The starting design is an 89-residue helical minibinder against a bacterial Hpt domain-containing protein. All structures and binding effects described here are predicted by computation; none has been measured.

Target sequence: MENPIASSIQHVNRARLDEIGMGDPAFTAEIIEIMLEDGATRVKNIRAACNSGFFEEAGKLAHSLKGAALNVGASELANLCAVIDETVRKRGLPCPDELVGSIEKEFTIVADELNKIKCELSA

Starting binder sequence: MSAKERLIESLRALKEMLDESYSELRDYIDYLIERLERDEFSIEDVREFLRLIFKELGDPDIDAFAFLAMARELNRYAREEERRRRARQ

Folding the sequences together gives this model.
């Protein structure tokens, strides 16, 4: 089964990303680079905080990742981050392992799409 | 007025749009002005500005486009300055 590029670009809203990049490929590439670097670090740190029982820290990290995700048009990732933040800070509950796993998976999809877009901007 | 002086003037105007609740972003704008004045400004300074914009102005109730436009102009300036430094090697 082929998985062609044309069938898969749906987790990053390209129109939103183009809007915040203001039609400037170099600037858009900087936005993407920041999301890739900071997003990967925050996902890793959310996992570590949840594994260590530092749930309030995980919530703060998720809140920050939510903001970045919304700006690059990654609304599913933002929704997952909001759920962690609500679970921990509003409800005072532990961070569910399954939810952290969902964030890790969604970030991988978003990162793959962002890298593809970045390569197109370089062309 | 030089390109650097125009950027500094624009940064001051943007800072005036932020009330005290945006203290981290306000402080970073002051830092950017210092970096520009000392000719120490770099692309890493722009990247941090973008991180703060996304962190503090990602809420849809705040129009971040003026700040993103400023970040874009700073990015163009930083890339031109980097290009000039490389040409001198």

The binder meets the target with its third and fourth helices. On helix 3, Leu50 and Phe54 cover the target's hydrophobic Phe27, Ile31 and Ile34, while Arg47 and Arg51 pair with acidic neighbors. Helix 4 lies along the target's Glu19 to Glu30 stretch. Each step makes substitutions in the working design, the best binder so far.

## Step 1: R51M, A71R

Arg51 forms salt bridges with target Glu37 and Asp38, and Ala71, on helix 4, rests against target Phe27. The variant is predicted to bind far less strongly than the starting design and is dropped. No reliable pose emerges, but lost charge pairing or a bulky arginine against the ring could be responsible.

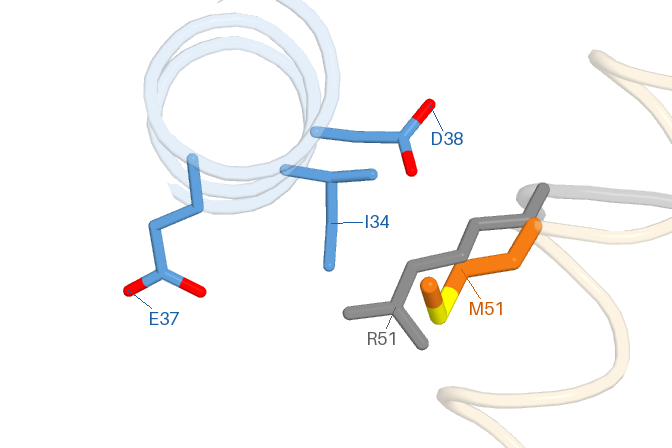
R51M beside target Ile34, Glu37 and Asp38, with the old side chain gray, the new one orange and target residues blue. Each close-up shows one of several predicted models, with close polar atoms joined by dashes; the text follows the consensus of the predictions, so the two can differ.

## Step 2: S10G, R72W

Ser10, on helix 1, has no lasting target contact. Arg72, on helix 4, lies against target Met22, Asp24 and Phe27, forming a salt bridge with the aspartate. This variant is a better predicted binder and becomes the working design. Trp72 keeps those neighbors and hydrogen-bonds to Asp24. Since Gly10 makes no steady contact, the likelier contributor is the indole, which combines a broad nonpolar face with a hydrogen-bond donor.

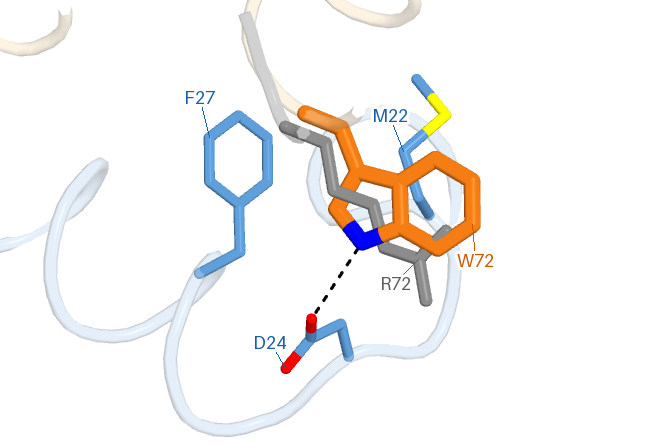
R72W with target Met22, Asp24 and Phe27.

## Step 3: L50Y, A64T, A69V, W72F

Leu50 sits on target Phe27 and Ile34. On helix 4, Ala64 grazes target Asn71, while Ala69 and Trp72 share target Met22. Modeling suggests that these substitutions greatly loosen binding, so they are discarded. Without a trustworthy pose, crowding by Tyr50 is only one possible cause.

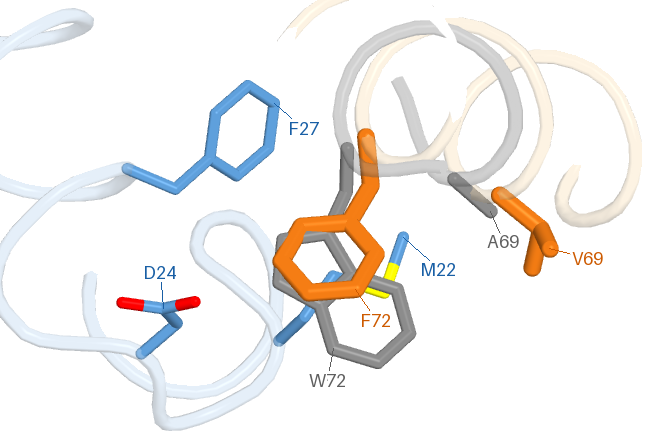
W72F and A69V near target Met22, Asp24 and Phe27.

## Step 4: R51N, A64V, L68I, A69Y

In the working design, Arg51 only brushes target Ile34, Glu37 and Asp38, as Ala64 does target Asn71. Leu68 and Ala69 meet target Ile20 and Met22, respectively. Predicted binding is weaker, and the working design stands. Ile68 reaches target Met22 and Phe27 as well, Tyr69 stays on Met22, and Asn51 and Val64 remain marginal. The packing does not explain the decline; losing a positive charge near target acids might.

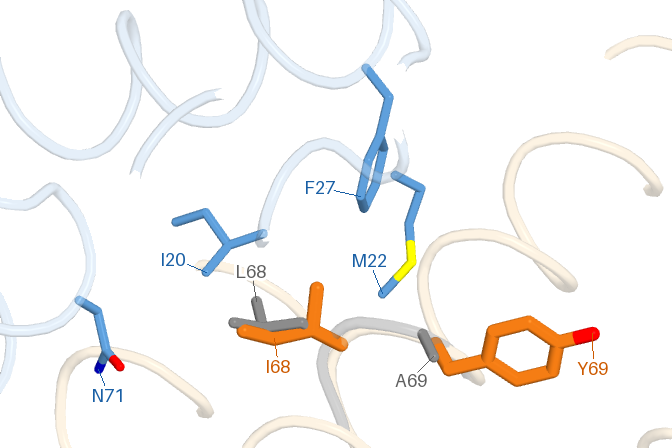
L68I and A69Y among target Ile20, Met22, Phe27 and Asn71.

## Step 5: L57A, F65P, A69L, A71F

Loop residue Leu57 skims target Asn71. Phe65 covers target Glu19 and Met22, and Ala69 and Ala71 touch target Met22 and Phe27. The variant is computed to be a far worse binder and is set aside. Ala57 meets target Gly67, and Leu69 and Phe71 keep their partners, but Pro65 disengages. Binder Phe54 trades target Ile31 for Ala68, while Leu50 and Trp72 lose packing against target Phe27 and Asp24. The larger side chains may wedge the interface apart.

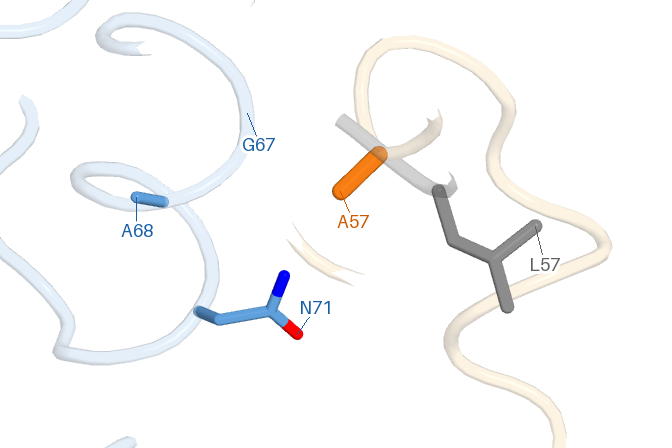
L57A beside target Gly67, Ala68 and Asn71.

## Step 6: R51K, G58Q, A71S, R79S

Arg51 lightly touches target Ile34 and nearby acids, as loop residue Gly58 does target Gly67 and Leu70. Ala71 contacts target Phe27, and Arg79, on helix 4, pairs with target Glu30. The modeled complex points to much looser binding, so nothing is kept. Lys51 and Gln58 settle against target Ile34 and Ser64, but Ser79 makes no bridge. That loss, or polar Ser71 against an aromatic ring, may outweigh the gains.

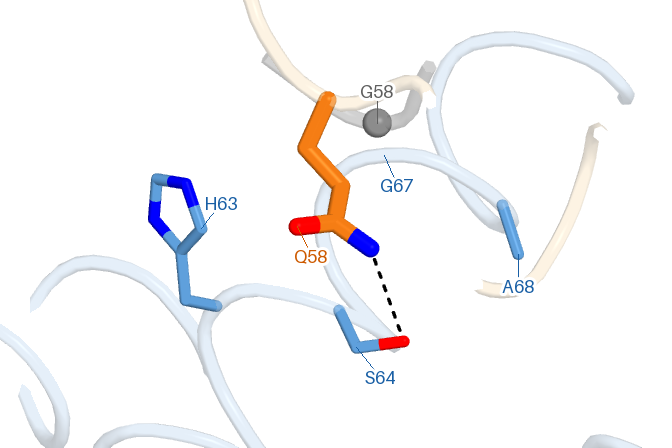
G58Q with target His63, Ser64, Gly67 and Ala68.

## Step 7: A64L, F65S, A69W, R79A

Ala64 borders target Asn71, Phe65 and Ala69 share target Met22, and Arg79 bridges to target Glu30. The variant is expected to bind less strongly than the working design, which stays. Trp69 holds Met22, but Leu64 and Ser65 hardly reach the target and Ala79 lets go. Reduced nonpolar cover and the missing salt bridge are plausible costs.

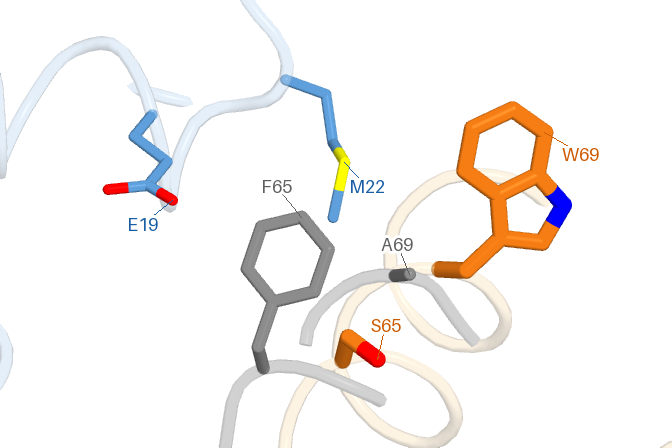
F65S and A69W near target Glu19 and Met22.

## Step 8: A64G, N75D

Ala64 just reaches target Asn71, and Asn75, on helix 4, leans on target Phe27. The variant is about as good a predicted binder as the working design and is not adopted. Gly64 loses contact, while Asp75 stays on Phe27 close to target Asp24. Any repulsion between the acids appears to cost little.

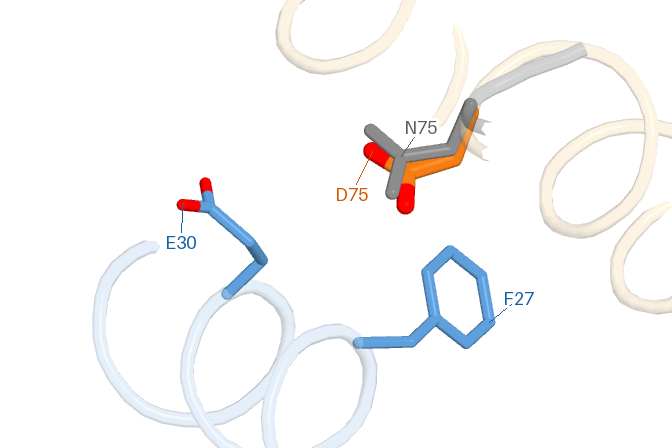
N75D beside target Phe27 and Glu30.

## Step 9: L50A, K55R, D59G, A64G

Leu50 covers target Phe27 and Ile34. The others make glancing contacts: helix 3's Lys55 with target Arg42 and Ser64, loop residue Asp59 with target His63, and Ala64 with target Asn71. The model suggests looser binding, and the substitutions are dropped. Arg55 gains a salt bridge with target Asp38 but approaches the like-charged Arg42, and both glycines remain peripheral. Ala50 leaves Phe27 and scarcely reaches Ile34, probably opening a hydrophobic gap.

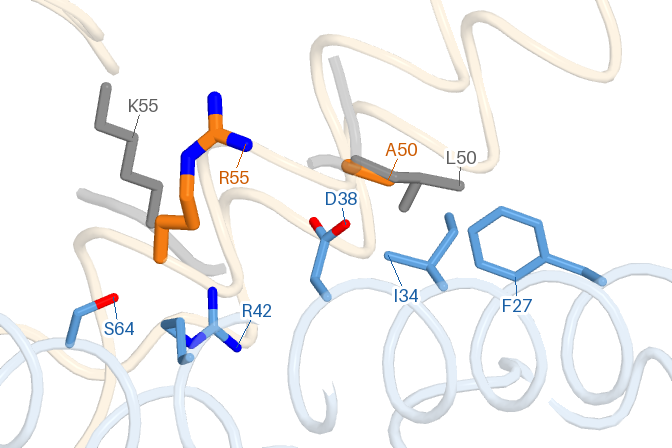
K55R and L50A with target Phe27, Ile34, Asp38, Arg42 and Ser64.

## Step 10: R38K, D39G, L68F, N75H

Binder Arg38 and Asp39, in helix 2 and the following loop, make no steady contact. Leu68 touches target Ile20, and Asn75 target Phe27. The variant is predicted to bind more strongly, and all four substitutions enter the working design. Phe68 spans target Ile20, Ile31 and Asn71, and His75 covers target Ala26, Phe27 and Glu30. Binder Phe54 adds target Ala68 and Val72, although Arg79 loses its bridge to target Glu30. The new rings probably fill the interface better, but neither is tested alone.

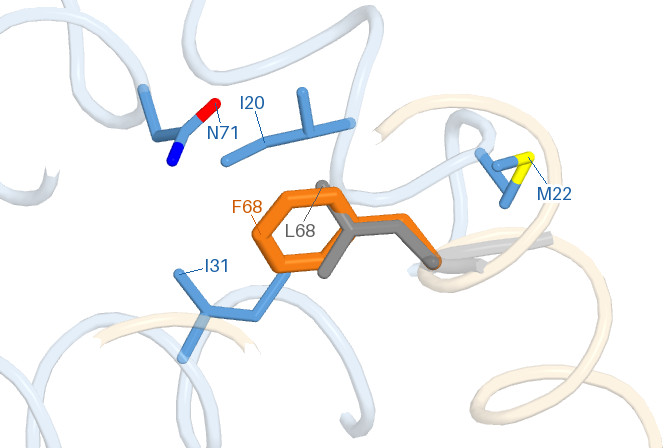
L68F among target Ile20, Met22, Ile31 and Asn71.

## Step 11: S42T, F65P, W72F, H75F

Binder loop residue Ser42 has no target partner. Phe65 lies on target Glu19 and Met22, and Trp72 and His75 both meet target Phe27. The variant is computed to be about as good a binder, so the working design stays. Phe72 and Phe75 preserve their predecessors' packing, while Pro65 makes only faint contact. The hydrogen bond to target Asp24 and some salt bridges disappear, suggesting that aromatic packing can sustain this region.

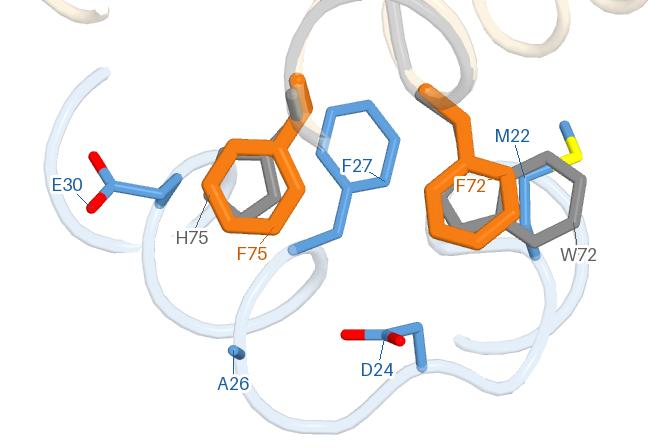
W72F and H75F with target Met22, Asp24, Ala26, Phe27 and Glu30.

## Step 12: L74S, Y77E

Leu74 and Tyr77 belong to helix 4, but neither consistently touches the target. Modeling indicates that the pair loosens binding sharply, and it is rejected. No dependable pose is found. Polar replacements may undermine the binder's own packing, which holds this helix in place.

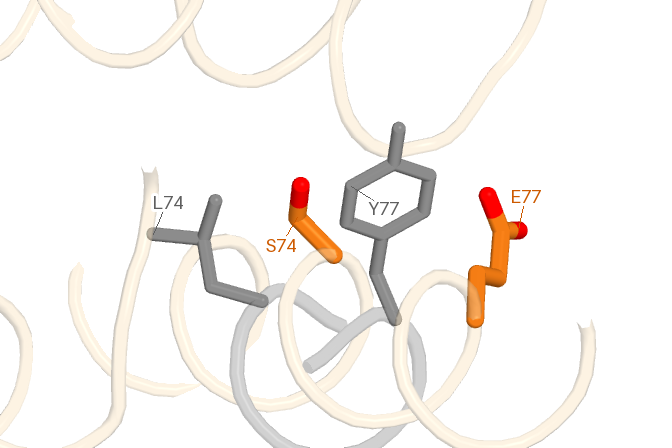
L74S and Y77E, with no target residue close enough to draw.

## Step 13: R47L, F54Y

Arg47 pairs with target Glu30, Glu33 and Glu37, and Phe54 nestles among target Ile31, Ile34, Ala68 and Val72. Predicted binding is far weaker than for the working design, which is retained. Leu47 touches Glu30 but cannot form salt bridges, and Tyr54 keeps only Ala68. Both lost charge pairing and a hydroxyl in a nonpolar pocket could contribute.

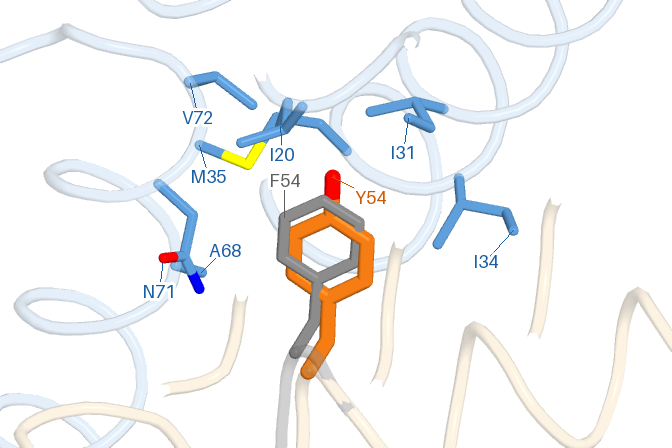
F54Y among target Ile31, Ile34, Ala68, Val72 and their neighbors.

## Step 14: K4A, L32I

Lys4 on helix 1 and Leu32 on helix 2 lie outside the interface. The variant is a comparable predicted binder and is not carried forward. Neither replacement engages the target, which fits the outcome.

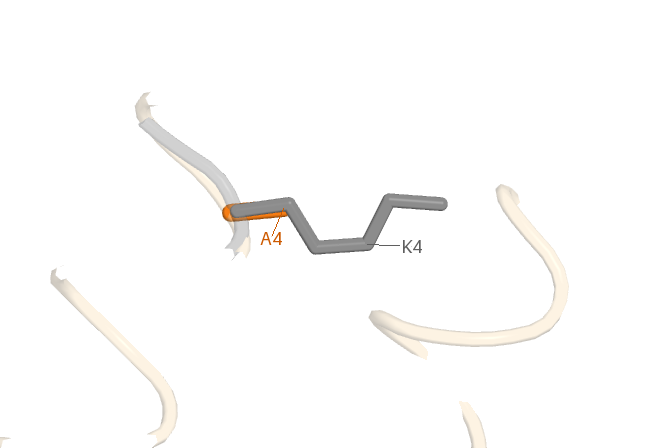
K4A, with no target residue within drawing range.

## Step 15: Y28Q, R88A

Tyr28 on helix 2 and Arg88 at the end of helix 4 have no stable target partners. The modeled complex suggests essentially unchanged binding, and the working design remains. The new residues also stay clear. Binder Arg47 loses its bridge to target Glu37, so that pairing seems dispensable.

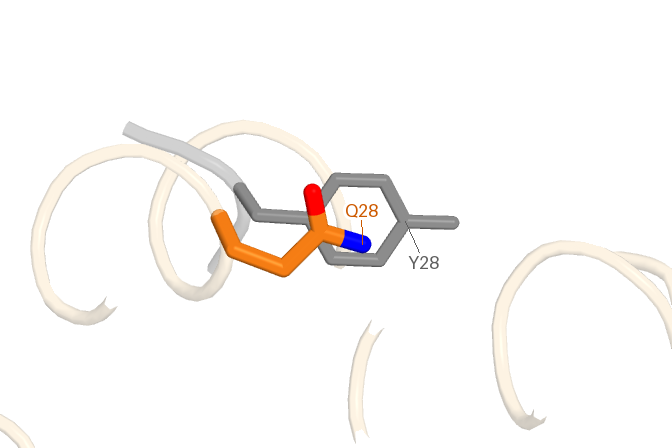
Y28Q, with no target residue near enough to show.

## Step 16: L50V, W72I

Leu50 contacts target Phe27 and Ile34, and Trp72 target Met22, Asp24 and Phe27. The variant is predicted to bind much less strongly and is discarded. Both replacements keep those neighbors, and binder Arg76 gains a bridge to Asp24. However, the hydrogen bonds to target Asp24 and Ser64 go, and binder Ala69 leaves Met22. Since phenylalanine at 72 is tolerated in step 11 without its hydrogen bond, poorer filling by smaller, beta-branched side chains is the likelier explanation.

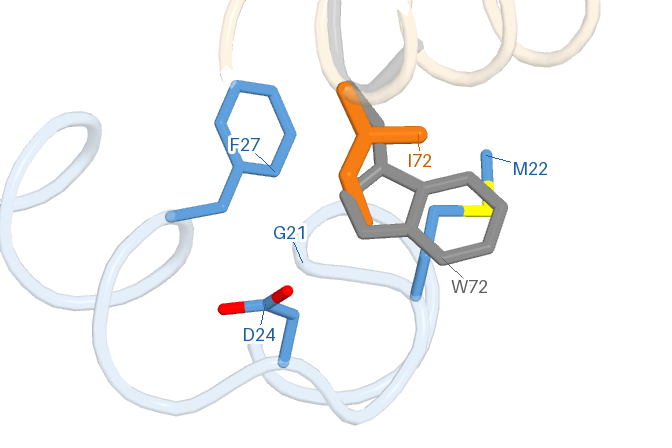
W72I beside target Gly21, Met22, Asp24 and Phe27.

## The resulting design and what the target favors

The best design comes from step 10 and carries S10G, R38K, D39G, L68F, R72W and N75H. It is predicted to bind far better than the start, with a confidently modeled interface.

Final binder sequence: MSAKERLIEGLRALKEMLDESYSELRDYIDYLIERLEKGEFSIEDVREFLRLIFKELGDPDIDAFAFFAMAWELHRYAREEERRRRARQ

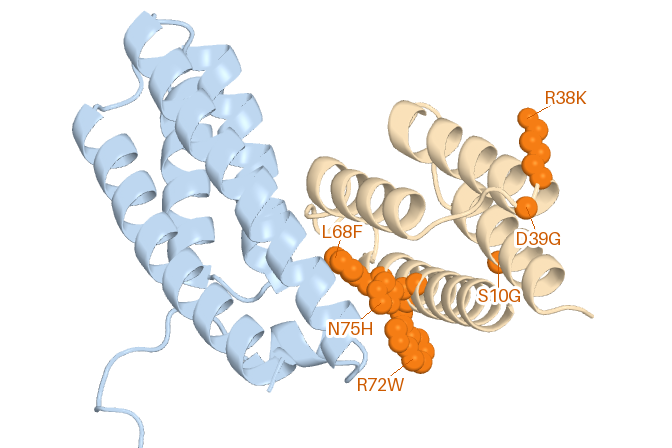
The final complex, with the target pale blue, the binder pale orange and side chains that differ from the start as orange spheres.

The predictions favor a hydrophobic center edged with positive charge, though every step combines substitutions, so individual roles are inferred. On binder helix 3, that means Leu50 over target Phe27 and Ile34, and Phe54 in the adjoining nonpolar pocket. On helix 4, it means rings: Phe68 between target Ile20 and Ile31, tryptophan or phenylalanine at 72 against target Met22, and histidine or phenylalanine at 75 against target Phe27. Binder arginines at 47, 51 and 79 complement the acidic rim, even if some individual bridges are expendable.

The predictions also favor keeping alanine at binder positions 69 and 71, whereas 65 can tolerate change. They argue against resizing Leu50, adding a hydroxyl to Phe54, giving up the ring at 72, removing the rim arginines, or placing polar residues at 74 and 77, which probably support the interface from behind.